# Editing a minibinder against DinB

The target is the bacterial damage-inducible protein DinB: MYHSIEEFTVDWERESAATLKVLRAISDKALSHRVDPAGRTLGAVAWHLVLTLGEMSGKAGLPVDGPAEDAPVPDSSLEISSTYSRAARLLSEQVTARWKDAMLGDELEMYGSRWTREGVLQSLVRHQIHHRGQATVLMRQAGLAVPGVYGPAREEWAKMGMPAQP

The starting minibinder is: MSKFTKEELEDLEEQLERLVNFFAKKAIKILSTDDKKKAKKELKQLAVDFIDFYASMIKDFFEDN

Folding the sequences together gives this model.
Amino acid sequence: MYHSIEEFTVDWERESAATLKVLRAISDKALSHRVDPAGRTLGAVAWHLVLTLGEMSGKAGLPVDGPAEDAPVPDSSLEISSTYSRAARLLSEQVTARWKDAMLGDELEMYGSRWTREGVLQSLVRHQIHHRGQATVLMRQAGLAVPGVYGPAREEWAKMGMPAQP
Amino acid sequence: MSKFTKEELEDLEEQLERLVNFFAKKAIKILSTDDKKKAKKELKQLAVDFIDFYASMIKDFFEDN
């Protein structure tokens, strides 16, 4: 529950930086990886993280400049991660410029139901965390090292001179 | 007193080279338009995007190594 705009922007800075770190670890070659031929590619999952920032925020009255909802998945990992970085910054700026703490309890029409503004912010962050987790599994399947998010990754314990955690 | 490894420095160098090349190509594409007013606006935005992305990359390098 965000009780202030500042609580959101602090949380968003942390979470979007973590997502960007994961996205920067994706090679161009790995973007086409999928579990099966009918499944989502790693690139499609990564691009979805980008597109939903503009799509969901736009429906809530927060204009975040970015790709159209139907924009094709780029074949460049840097295109995906740089577009994410810009969208994440613009979201924080738009929330700060347009919303105030007292507005967080107000309701908006979202996807056929009533959400509070706070609920929109929670949904944005939760959706990002969910799909970031999906991306890290695909990255492991593609043979990529996955950077630590909420603590060291498997590969990082030895660099820190610490025993690996189960 | 610990040094960054050769592998860490080579990886960072490769990332920075890719980053600079990527943003340079975007800058040239923007400048290849006939609309100078639009190009100036887009280049200013691109500069902000580059600095923000570069800072994030460097921050993560020090946090991970």

Every structure and change in binding described here is computed, not measured.

## Contacts along both binder helices

Trial 1 makes R18K and D60S, and predicted binding is weaker than for the starting design. On the binder's first helix, K18 only grazes target L78, where arginine packs. On the second, S60 trades a salt bridge with target R24 for a hydrogen bond and leaves target K21. Either loss could matter.

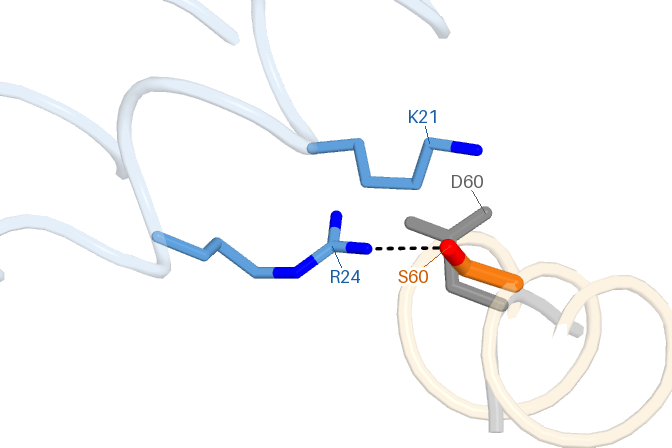
D60S near target K21 and R24, with the old side chain gray, the new one orange and target residues blue. These views use one predicted model apiece and draw its polar contacts as dashes; a bond that most other predictions lack is treated as absent in the text.

Trial 2 combines R18K, F22Y, D49L and M57R, which greatly weaken modelled binding. Y22 gains hydrogen bonds to target E79 and S82, and K18 pairs with target D28. However, L49 gives up target R86 and R89, binder D52 also loses R89, and R57 barely reaches target R24. The lost salt bridges may outweigh the gains.

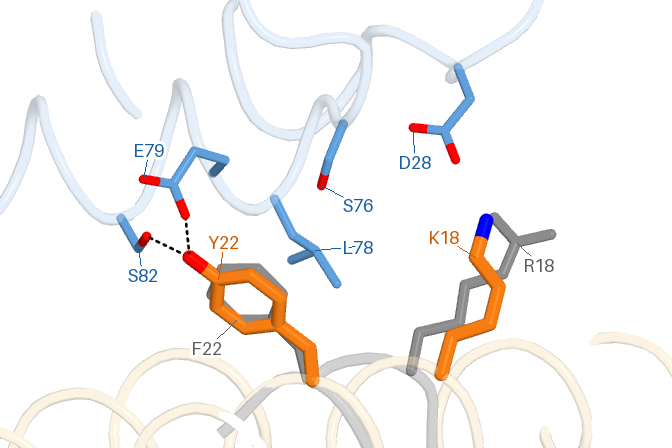
F22Y and R18K with target D28, L78, E79 and S82.

Trial 3 makes E8Y, F22Q, D49W and F53H, and estimated affinity is far lower. The variant has no reliable placement on the target. The edits remove two rings that pack against target L78 and an aspartate paired with target R89, so several causes are plausible.

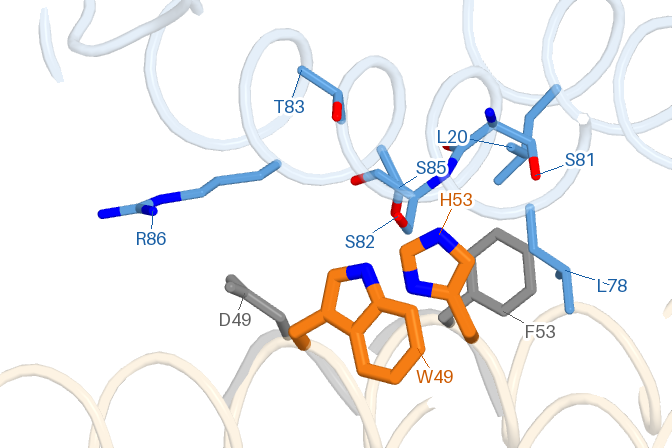
F53H and D49W overlaid on the earlier pose, near target L20, L78, S82 and R86.

## Around target R24

Trial 4, with E42K and M57I, is expected to keep about the same affinity. Binder position 42 has no steady contact before or after, and I57 packs against target R24 as methionine does. R24 swaps its hydrogen bond from binder S56 to Q15. Neither edit is kept.

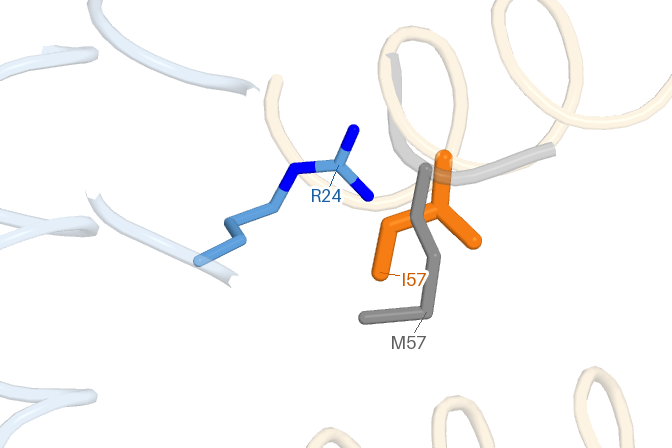
M57I beside target R24.

Trial 5 makes Q15E and M57I, and the predicted affinity goes up. E15, on the first helix, forms a salt bridge with target R24, where the starting glutamine has no steady partner. I57 again packs on R24, and binder F23 gains target S82. Because M57I also appears in the level trial 4, the new charge pair is the likelier cause. Both edits carry forward.

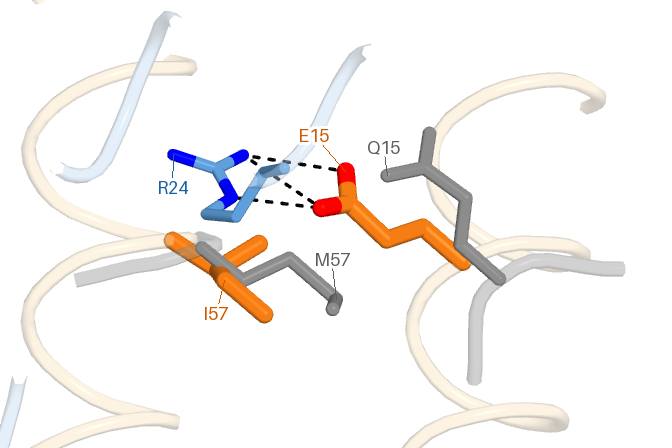
Q15E and M57I with target R24.

Trial 6 makes F53M, I57K, K59I and D60N, and the computed effect is to reduce binding. M53, on the second helix, stays near target S81 and S82 but loses target L20 and L78. I59 and N60 give up salt bridges with target E13 and R24, respectively, while K57 puts a positive charge against R24. Each could contribute.

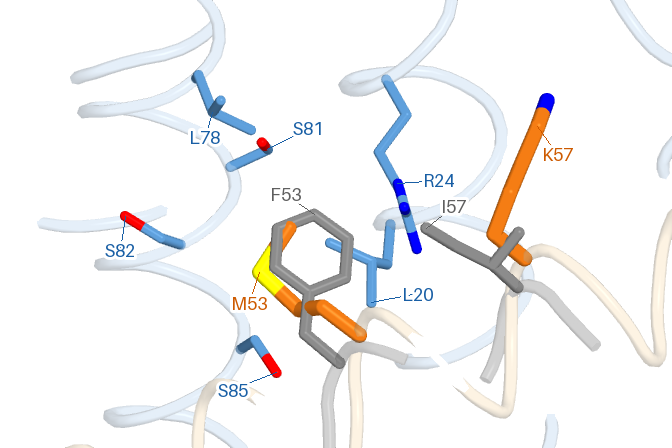
F53M and I57K among target L20, R24, L78, S81, S82 and S85.

## Near the target's S82 to R89 stretch

Trial 7 makes E8A and V48K, and predicted binding seems level with the best design so far. A8 drops a salt bridge with target K159, suggesting that this pair is dispensable. K48, like valine, only brushes target R89. Neither edit is kept.

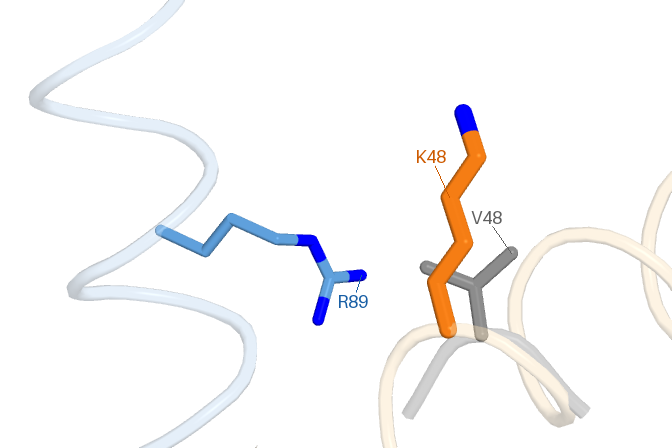
V48K beside target R89.

Trial 8 introduces F22Y, V48W, D52W and D60W, which sharply weaken modelled binding. Y22 adds a hydrogen bond to target E79, and W48 finds no steady partner. W52 and W60 pack against target R89 and R24, respectively, replacing salt bridges, and binder F53 loses target L78. Large rings may be poor substitutes for small polar groups beside these arginines.

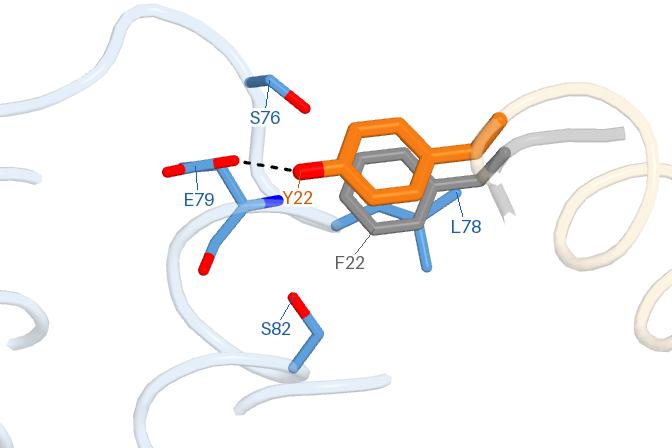
F22Y with target S76, L78, E79 and S82.

Trial 9 makes Q45E and F53H, and affinity is estimated to be far below that of the best design so far. E45 gains a salt bridge with target R86, while H53 keeps target R24, S81 and S82 but loses L20 and L78. A polar ring probably suits this partly hydrophobic patch poorly, though the two edits are not separated.

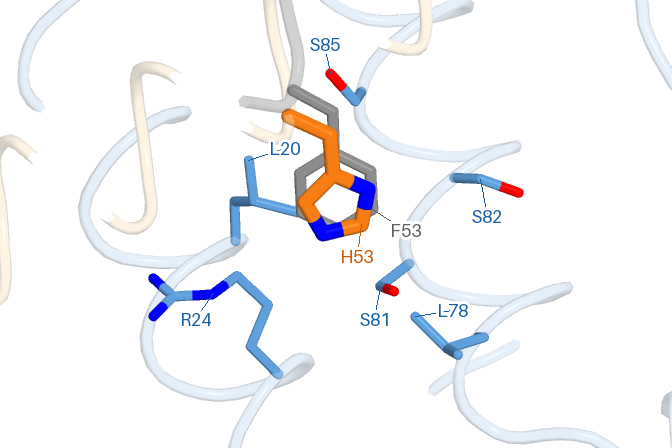
F53H among target L20, R24, L78, S81, S82 and S85.

## Charged contacts across the interface

Trial 10, with E8N, E15K, K59E and N65H, is expected to lose affinity. Binder positions 8, 15 and 59 lose their salt bridges with target K159, R24 and E13, respectively. At the binder's tail, H65 gives up a hydrogen bond to K159. Lysine at 15 may also be repelled by R24.

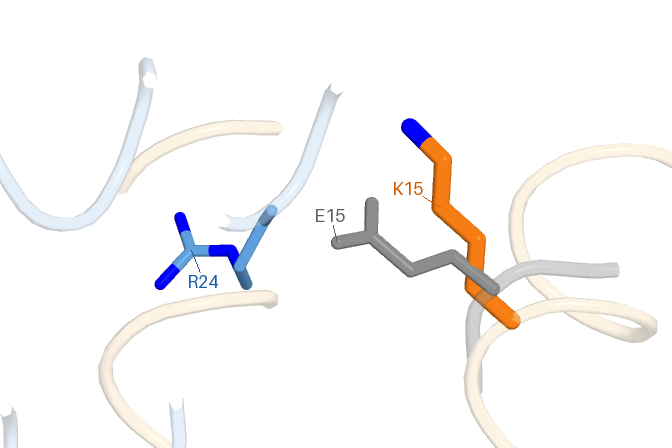
E15K near target R24.

Trial 11 makes E15R, K26I, V48T and N65Q, and predicted affinity drops steeply. No dependable pose emerges, so the new contacts are unknown. The edits remove both binder E15's pairing with target R24 and binder K26's with target E79, which could loosen the first helix at two points.

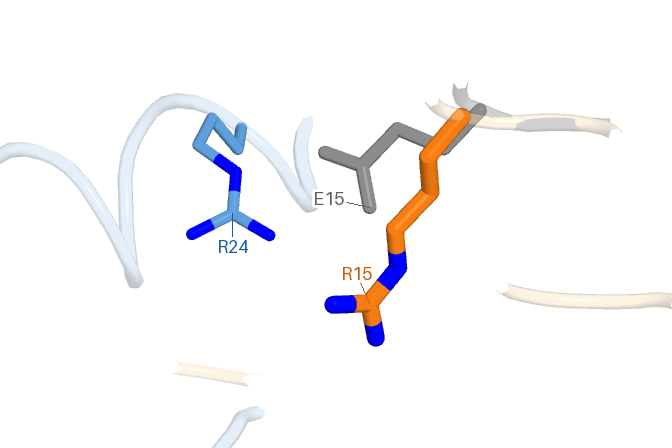
E15R overlaid on the earlier pose beside target R24.

## Binder position 53 and nearby contacts

Trial 12 makes E15Q, Q45L, D52E and F53E, and the computed effect is a large loss of binding. E52 preserves the salt bridge with target R89, but Q15 loses target R24 and L45 scarcely reaches target R86. E53 touches only target L20 and S85. A carboxylate against leucine is probably costly because it is hard to hydrate there.

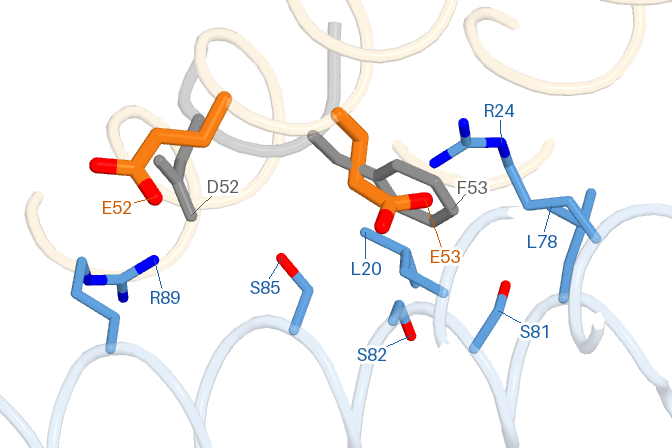
F53E and D52E near target L20, R24, S85 and R89.

Trial 13 pairs E15K with F53W, and predicted binding is far weaker than for the best design so far. The model cannot place this variant with confidence. K15 removes the charge pairing with target R24, and tryptophan may be too bulky for the space beside target S81 and S82.

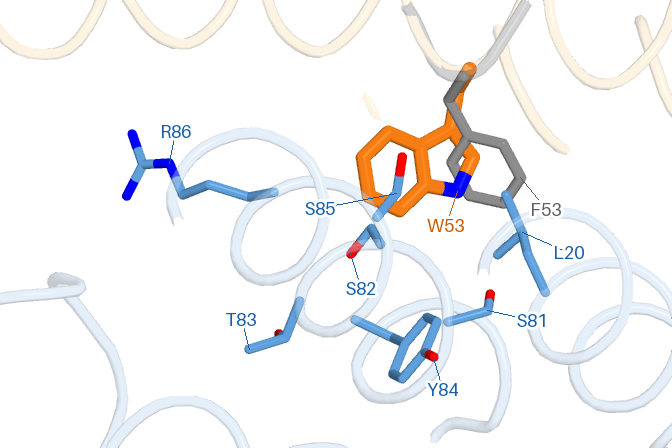
F53W overlaid on the earlier pose, near target L20, S81, S82 and S85.

Trial 14 makes K26R and F53N, which greatly weaken modelled binding. R26 keeps the salt bridge with target E79, whereas N53 retains only target S82 of phenylalanine's partners. Losing the hydrophobic side chain at 53 is the more likely explanation.

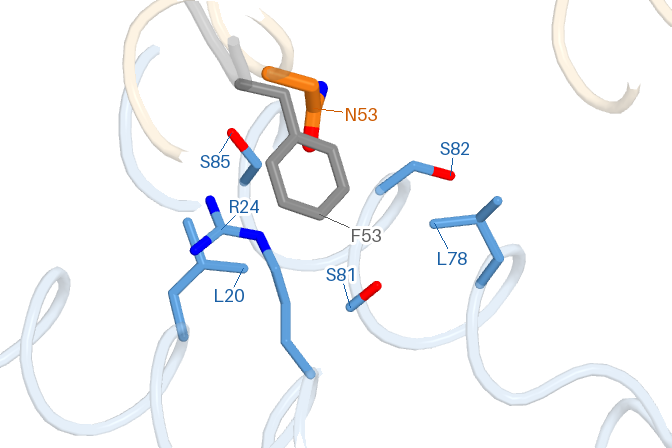
F53N among target L20, R24, L78, S81, S82 and S85.

## The two helices across the target face

Trial 15 makes R18Q and F22I, and estimated affinity is much lower. Q18 hydrogen-bonds to target D28 instead of grazing target L78, and I22 still packs on L78 and target E79. Binder I57 loses target R24. These modest shifts do not explain so large a drop.

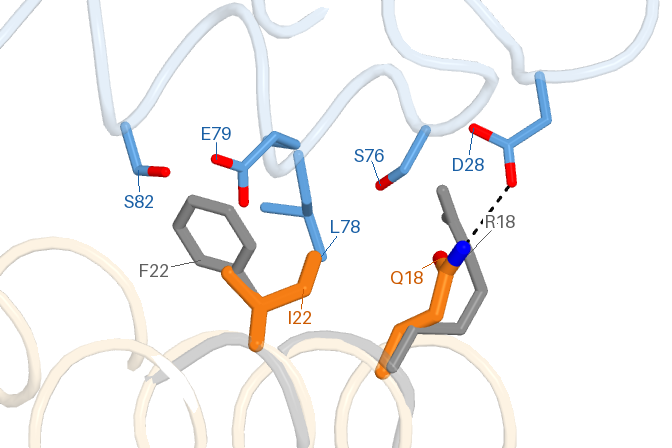
F22I and R18Q near target D28, L78, E79 and S82, with the old binder overlaid on the new pose.

Trial 16, with E8D, E15R, F53G and K59Q, is expected to lose much of its affinity. Its position on the target is uncertain. Glycine removes all side-chain packing at 53 and tends to destabilize helices, while R15 and Q59 remove the charges that pair with target R24 and E13.

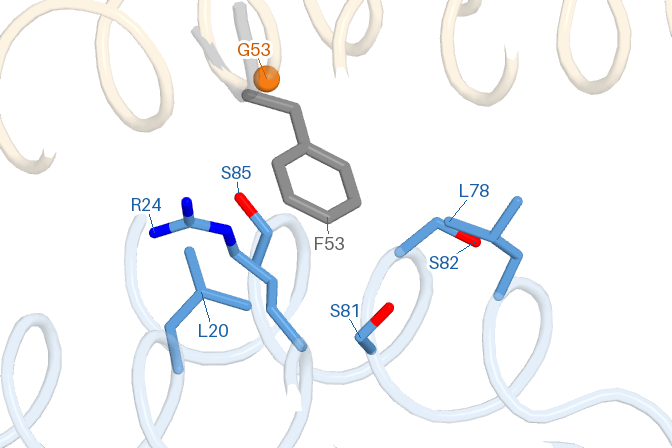
F53G overlaid on the earlier pose, near target L20, R24, L78 and S82.

Trial 17 makes V48K, F53I, S56N and D60T, and predicted affinity rises above that of the best design so far. I53 remains hydrophobic but packs only on target S82 and S85. N56, where serine barely reaches the target, packs on target L20 and hydrogen-bonds to target R24 and the backbone of target A17. T60 keeps target K21 and trades its R24 salt bridge for a hydrogen bond, while K48 packs along target R89. Binder E42 also gains a salt bridge with target R86.

N56 may make up for the smaller reach of I53, but no edit is isolated. All four are kept.

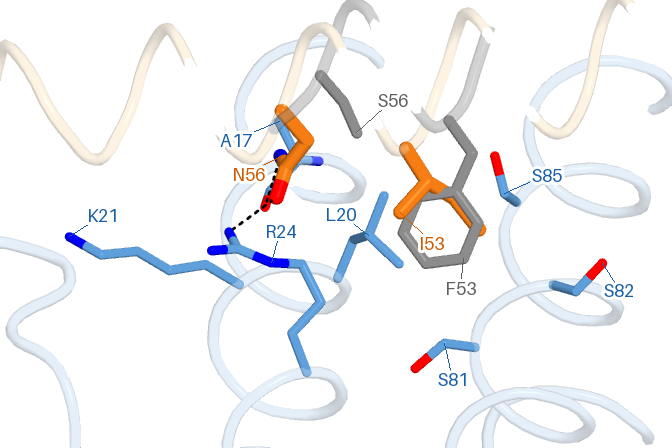
F53I and S56N with target A17, L20, K21, R24, S82 and S85.

## What the predictions favor against DinB

The best design overall carries Q15E, V48K, F53I, S56N, M57I and D60T. It has a confident modelled interface and is predicted to bind far better than the start.

Its sequence is: MSKFTKEELEDLEEELERLVNFFAKKAIKILSTDDKKKAKKELKQLAKDFIDIYANIIKTFFEDN

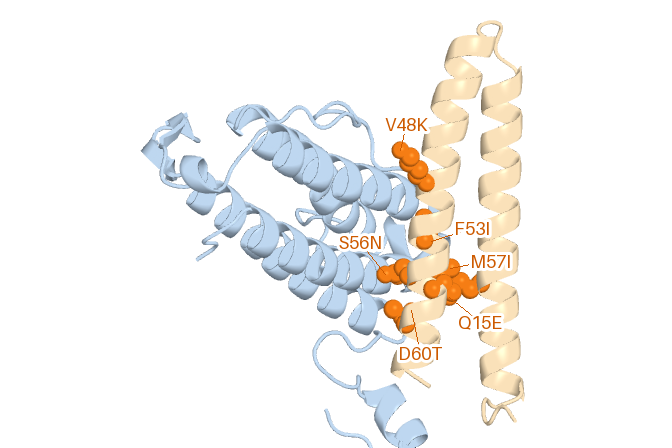
The final complex, with the target pale blue, the binder pale orange and the changed side chains as orange spheres.

The predictions favor surrounding target R24 with complementary side chains: glutamate at binder 15 for charge pairing, asparagine at 56 and threonine at 60 for hydrogen bonds, and isoleucine at 57 for packing. The salt bridge from position 60 is not essential in that combination.

They also favor keeping the other charge pairs. Binder E42, D49 and D52 meet target R86 and R89, binder K26 meets target E79, and binder D64 meets target K21.

Hydrophobic packing comes from binder F22, against target L78, E79 and S82, and from position 53, which suits phenylalanine or, alongside N56, isoleucine. Every variant replacing F22 fares much worse.

The choices to avoid appear to be positive charge at 15, polar residues, glycine or tryptophan at 53, and large hydrophobic replacements for the aspartates at 49 and 52. Since every trial combines edits, these preferences are inferred from groups of changes.